The starting design is a 94-residue helical minibinder that rests against a loop of the signal recognition particle 19 kDa protein from Thermoplasmata. None of these binders has been made or assayed, and all structures and binding effects are predictions.

Target sequence: MRDKWVIWPIYIDATASRKQGRKISRERAVKNPTADDIVKAAKKLGLNPVKEEKSYPKRWWRREGRVLVDKKERKMSILVKIAENVKQSKLNI

Starting design: SKLQLLKEFAYMMTSFIKYLLEEGKVSKKEADELKKEAGKIFKKYKNNEISEEELKKESMKFTDKLMELGGEDFGVDEASEEELEKAYEELLKQ

Predicted starting complex, target first:
Amino acid sequence: MRDKWVIWPIYIDATASRKQGRKISRERAVKNPTADDIVKAAKKLGLNPVKEEKSYPKRWWRREGRVLVDKKERKMSILVKIAENVKQSKLNI
Amino acid sequence: SKLQLLKEFAYMMTSFIKYLLEEGKVSKKEADELKKEAGKIFKKYKNNEISEEELKKESMKFTDKLMELGGEDFGVDEASEEELEKAYEELLKQ
Repeated sequence: MRDKWVIWPIYIDATASRKQGRKISRERAVKNPTADDIVKAAKKLGLNPVKEEKSYPKRWWRREGRVLVDKKERKMSILVKIAENVKQSKLNI
Repeated sequence: SKLQLLKEFAYMMTSFIKYLLEEGKVSKKEADELKKEAGKIFKKYKNNEISEEELKKESMKFTDKLMELGGEDFGVDEASEEELEKAYEELLKQ
């Protein structure tokens, strides 16, 4: 088993449907998150992120990347925390 | 461009199918059948039978099928031009 969770930007993307791959509610999600956004959030949460230059199969044309994070919690909990952190970061521009 | 999108589609689909075969998720026969399915979508777009938007929708349905076969964590690697051209030719032959 992998020792890290795979976090795709689409998992927390408010512009994506659940069928496309969104994993959290649209209200909790972030509009157009990037892999870099997720890296920054994961670093603040102590999850030791690793960015990979891979593409999500259902949106392969976007070339979005993905982020590997430590399995310190259940994946859904980490997704919500990352999304909240990204959302807060965009407000503090 | 249309040609670039065809190359990228081909690379994505052939890479995913190869992954499933290498992981023992599909047989060689099943992988060949999946390549034929991808080839049909590829040719429809190449021959202007479907739009770019329709290609993306068909891609999503097909990758749903591939993900159910055991590819939940698969992500397509960055491709060299040579890899793109090889994948393009592979689906053109289907």

The binder's first and third helices meet the target around its P57 and W60. Binder residues L5, E8, F9, M12 and S59 gather around target W60, while M12, F16 and T63 cover target P57. Along the third helix, K56 lies against target W61, and M60, D64 and M67 meet target K58. A binder loop then runs alongside the target, with V76 forming a backbone-to-backbone hydrogen bond to target S55 and the backbone of D73 bonding to target R66. This design is the current lead at the outset, and every trial modifies whichever design holds that place.

Trial 1 makes the replacement M60→Y in the third helix, where methionine touches target Q20 and K58. The variant ranks about level with the current lead, and M60 stays. Tyrosine touches the same residues, and elsewhere M12 reaches target S55, L55 target W60, and M67 target Y56. The position appears to accept an aromatic ring, though the added contacts bring no clear advantage.

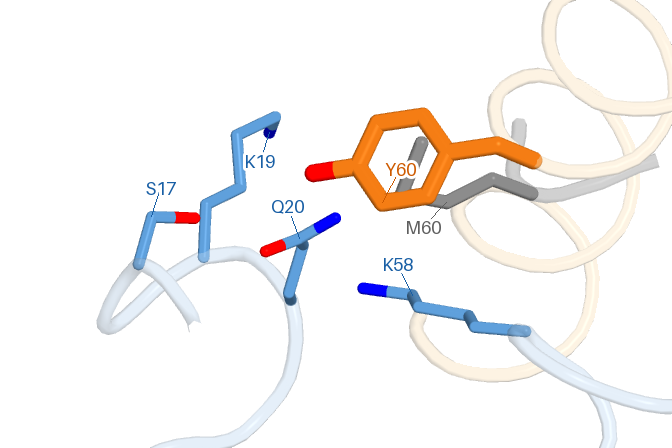
M60→Y near target K19, Q20 and K58, with the old side chain in gray, the new one in orange and target residues in blue. Throughout, dashed lines are the polar contacts of just the one model drawn; a bond that most other predictions lack is treated as absent in the text.

Trial 2 introduces F16→D in the first helix, where the phenyl ring sits against target P57. The result is expected to be a weaker binder. Its placement on the target is uncertain, so no new contacts can be described. Aromatic rings pair well with proline, and a short, charged aspartate is probably a poor substitute for that nonpolar cover.

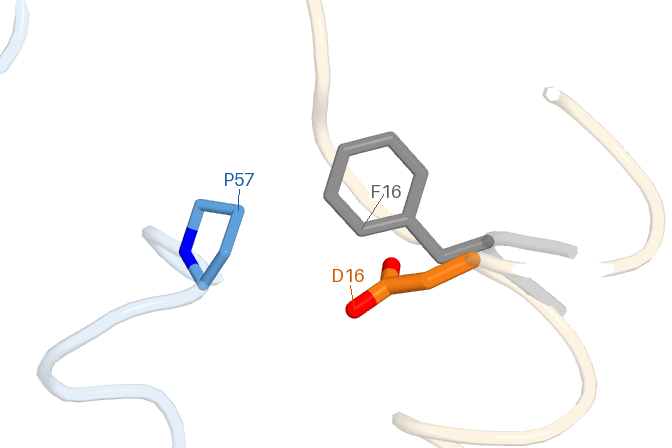
F16→D beside target P57.

In trial 3, D77→P replaces a binder loop aspartate that forms a salt bridge with target K54. This design ranks far better and becomes the current lead. Proline only grazes target K54, but new contacts appear between T63 and target K58, V76 and target P57, and E78 and target E53. Because proline restricts the backbone, it may hold the loop in a shape that fits the target, a benefit that would outweigh the lost salt bridge.

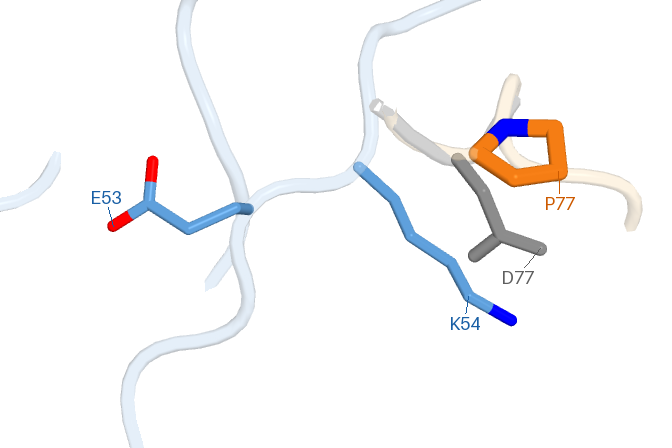
D77→P with target E53 and K54.

With P77 carried forward, trial 4 tries E78→I next door. The glutamate lies against target E53, placing two negative charges close together. The variant scores below the current lead. Isoleucine keeps the contact and removes the repulsion, so the contacts alone do not explain the drop. A branched, nonpolar side chain may be ill suited to this polar patch.

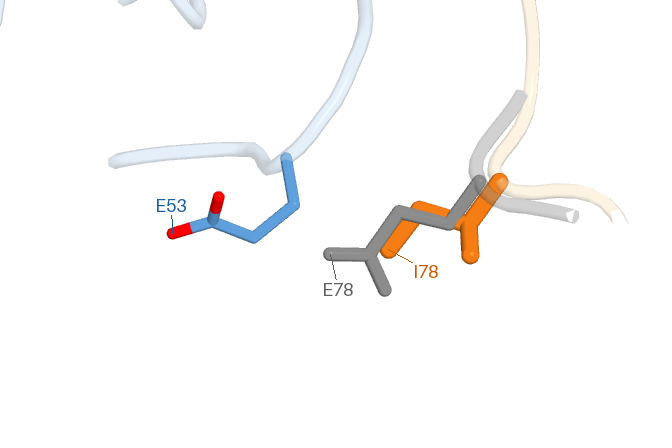
E78→I next to target E53.

Trial 5 makes K56→Q in the third helix, where lysine lies along target W61. It ranks worse, although glutamine still touches the tryptophan. Lysine can offer an aromatic ring both a long aliphatic stem and a positive charge, and the shorter, neutral glutamine probably reproduces only part of that interaction.

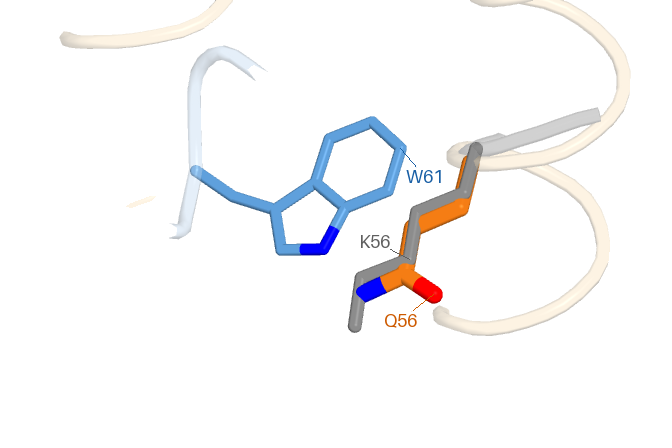
K56→Q beside target W61.

Trial 6 pairs E8→K with F16→L, both in the first helix. In the current lead, E8 touches target W60 and forms a salt bridge with target R63, while F16 covers target P57. The pair is expected to give a weaker binder. K8 still meets target W60, as L55 now does, but L16 hardly reaches target P57, and E78 leaves target E53 to pair with target R63. Thinner cover over the proline is a plausible cause, though the two replacements cannot be separated.

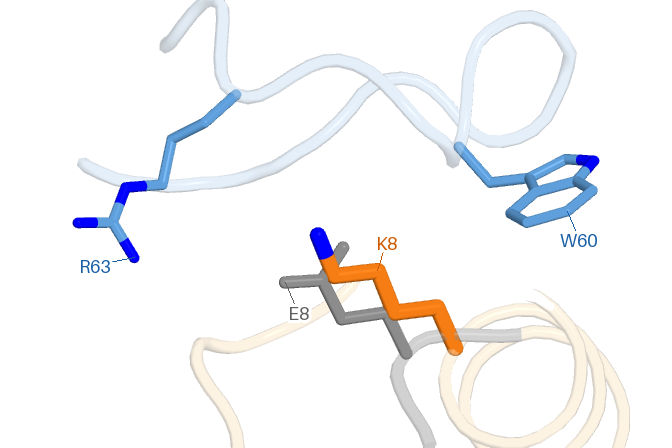
E8→K with target W60 and R63.

Trial 7 combines K56→T, at the contact with target W61, and P77→Q, where proline brushes target K54. The design scores below the current lead. Threonine makes no lasting contact, and glutamine only brushes target K54. L5 and F9 lose target W60, and the salt bridge to target R63 passes from E8 to E78, while D73 gains target V6 and V76 gains target W60. The binder seems to shift, perhaps because it has lost both a helix contact and some loop rigidity.

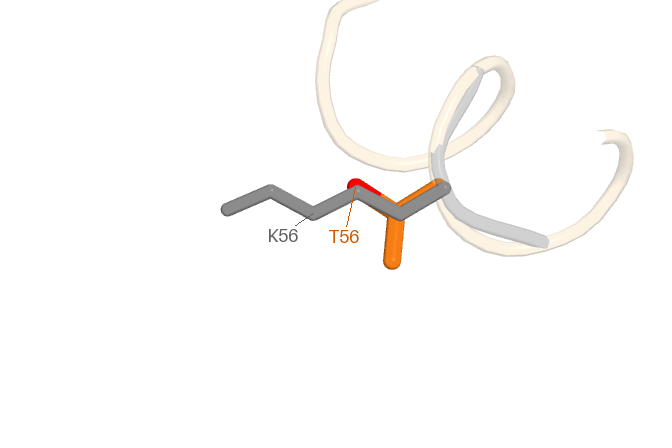
K56→T with the old binder laid onto the new pose and no target residue near enough to draw.

Trial 8 joins G70→K, at a loop position with no stable target contact, to E78→I, at the contact with target E53. This variant ranks worse. K70 finds no steady partner, I78 stays against target E53, and M60 loses target Q20. Since E78→I also ranks worse alone, it may account for the result, and the lysine does not rescue it.

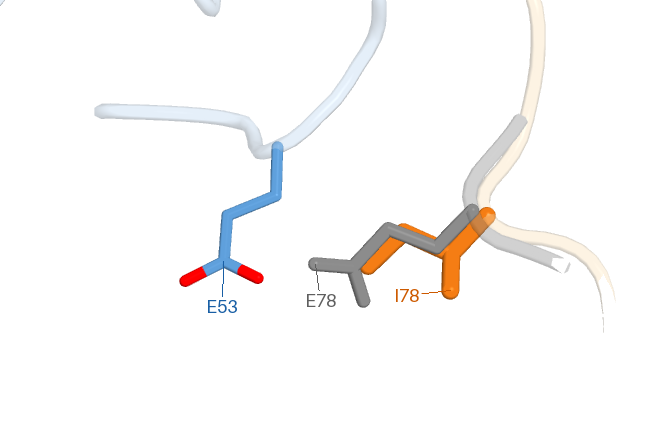
E78→I and target E53.

Trial 9 tests D64→N, changing the third-helix aspartate that forms a salt bridge with target K58. The two designs score about the same, and D64 is kept. Asparagine lies against that lysine and hydrogen-bonds to it. Meanwhile, binder E72 gains hydrogen bonds to target W8 and Y11 and a salt bridge to target K23. A neutral polar partner may be enough for target K58, or the new E72 contacts may be offsetting a loss.

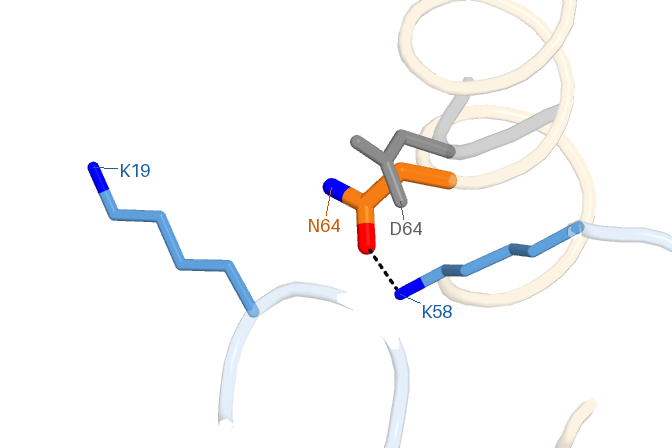
D64→N near target K19 and K58.

Trial 10 makes G39→K in the second helix and L55→F in the third. Neither original residue has a consistent target contact in the current lead. The result is expected to be a far weaker binder. F55 reaches target W60 and K39 has no steady partner, so the contacts offer no explanation. Either larger side chain could disturb how the binder's own helices fit together.

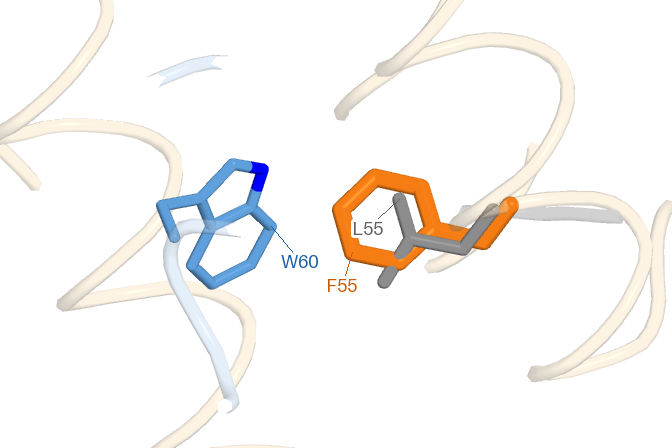
L55→F beside target W60.

In trial 11, G75→P changes a binder loop glycine that lightly touches target W8, K54, S55 and R66. It ranks far worse, and no reliable bound arrangement emerges. Glycine fits tight spaces and adopts backbone angles that proline cannot. The ring may crowd the target or distort the neighboring hydrogen bond from V76 to target S55. Compared with position 77, this suggests that stiffening a loop helps only where its geometry already suits proline.

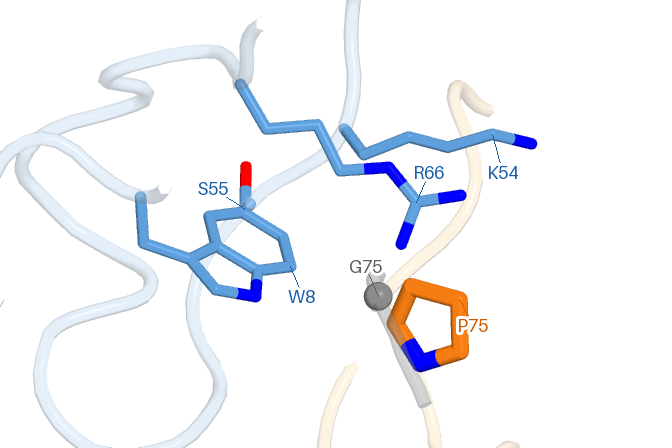
G75→P among target W8, K54, S55 and R66.

Trial 12 combines M67→Y and V76→H. M67 lies against target K58, while V76 touches target S55 and P57 in addition to making its backbone hydrogen bond. The variant scores far below the current lead, and its position on the target is unresolved. Both replacements put larger, more polar rings where aliphatic side chains sit, so crowding is plausible, but either could be responsible.

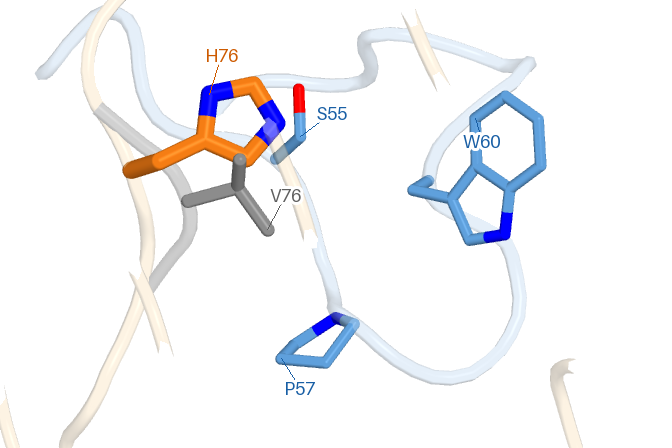
V76→H with target S55, P57 and W60.

Trial 13 brings together E8→Y, where glutamate meets target W60 and R63, and K56→F, where lysine meets target W61. The design ranks far worse. Y8 retains both neighbors and hydrogen-bonds to target R63, and F56 touches both target tryptophans. Those contacts do not account for so large a drop. The missing salt bridge or the lysine's lost charge may matter, and added aromatic contact evidently does not guarantee a better ranking.

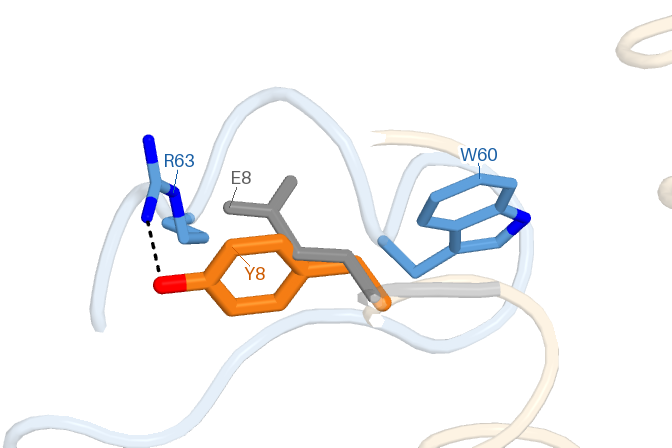
E8→Y near target W60 and R63.

Trial 14 makes K56→A and E78→R, altering the residues that touch target W61 and E53, respectively. This is expected to be a weaker binder. Alanine still touches target W61, and arginine forms a salt bridge with target E53. E72 gains bonds to target W8, Y11 and K23, but S59 loses its hydrogen bond to target W60, and V76 comes away from target P57. Losses at the center may outweigh the new charge pairs, though neither replacement is tested alone.

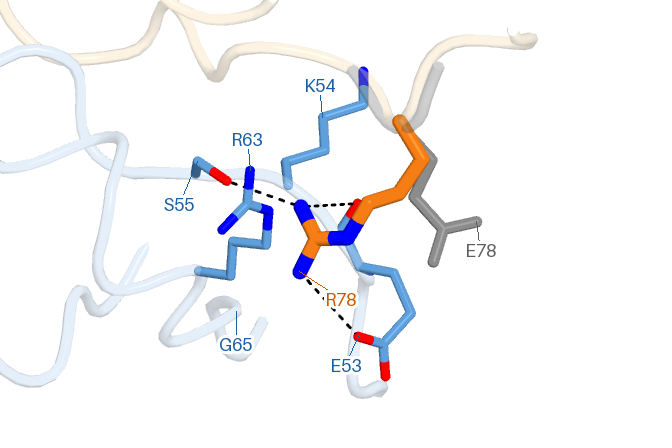
E78→R with target E53, K54, S55 and R63.

Trial 15 pairs F16→N, at the contact with target P57, with D64→L, at the salt bridge to target K58. It scores far below the current lead and has no dependable placement. Asparagine, like aspartate earlier, removes the ring from the target proline, while leucine leaves the target lysine's charge without its polar partner. Either loss, or both, could drive the result.

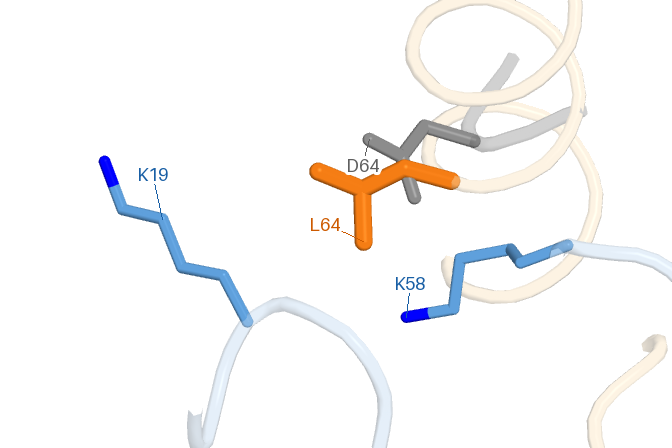
D64→L near target K19 and K58.

Trial 16 tries E8→Y with E78→N, replacing one glutamate that meets target W60 and R63 and another that meets target E53. The variant ranks worse. Tyrosine lies against both of its neighbors without the salt bridge, and asparagine still touches target E53. Any relief from charge repulsion seems too small to offset other costs. Both designs containing Y8 fall behind, which casts suspicion on it without isolating it.

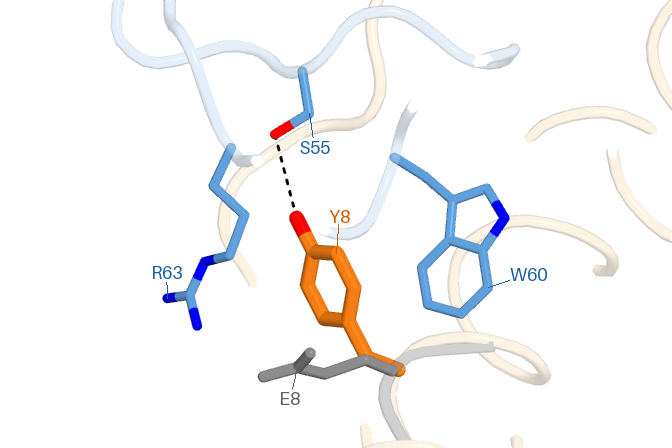
E8→Y with target S55, W60 and R63.

Trial 17 changes the same glutamates, with E8→K beside target W60 and R63 and E78→Q beside target E53. The design scores above the current lead and takes its place. K8 keeps the contact with target W60 while giving up the salt bridge, Q78 rests against target E53, and L55 now reaches target W60. Glutamine plausibly removes the repulsion while preserving glutamate's length and polarity, and lysine may suit the tryptophan ring. Neither can take sole credit, particularly as E8→K ranks worse when paired with F16→L.

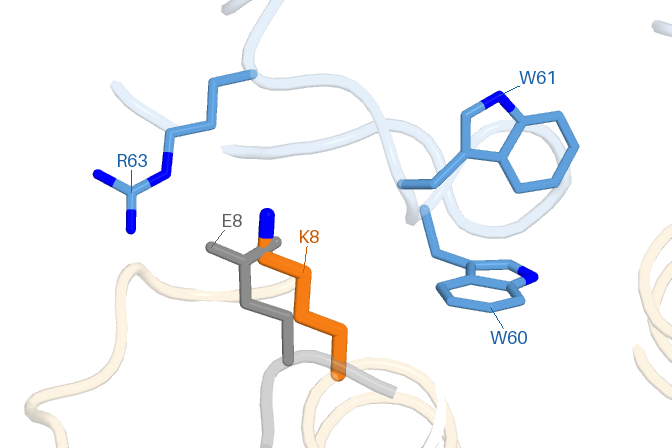
E8→K with target W60, W61 and R63.

The best design overall carries E8→K, D77→P and E78→Q. It is expected to be a far stronger binder than the starting design, and its interface is predicted with confidence.

Final design: SKLQLLKKFAYMMTSFIKYLLEEGKVSKKEADELKKEAGKIFKKYKNNEISEEELKKESMKFTDKLMELGGEDFGVPQASEEELEKAYEELLKQ

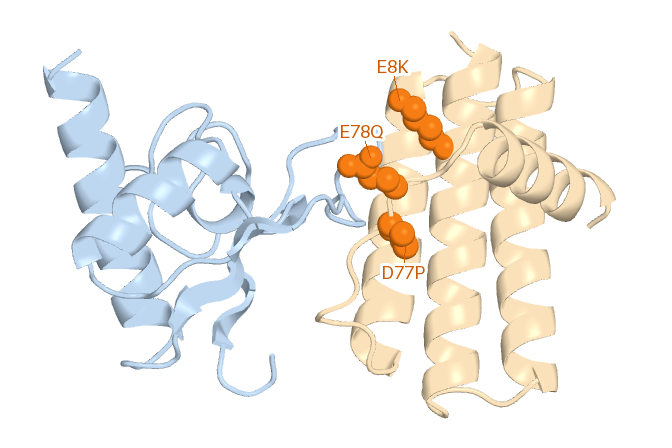
The final complex, with the target in pale blue, the binder in pale orange and the side chains that differ from the start as orange spheres.

The predictions favor a binder that encloses the target loop from S55 to W61. Target W60 takes a largely nonpolar surround from L5, K8, F9, M12 and L55, with a hydrogen bond from S59. Target P57 is covered by F16, T63, M67 and V76, and every design lacking the aromatic ring at 16 falls behind. Lysine at 56 is the best partner tried for target W61. Target K58 sits among M60, T63 and M67 with a polar partner at 64, where aspartate and asparagine fare alike, as do methionine and tyrosine at 60.

In the binder loop, the predictions favor glycine at 75 and proline at 77, with the backbone hydrogen bonds from D73 to target R66 and from V76 to target S55 left in place. Neutral, polar glutamine at 78 is favored in combination with lysine at 8. The clearest things to avoid are proline at 75, aspartate at 16, isoleucine at 78 and giving up the lysine at 56. New rings at 8, 55, 56, 67 and 76 also appear only in designs that rank worse, although that evidence comes entirely from paired replacements. On this target, a well-shaped loop and an undisturbed fit around the central proline and tryptophans seem to count for more than extra bulk or extra salt bridges.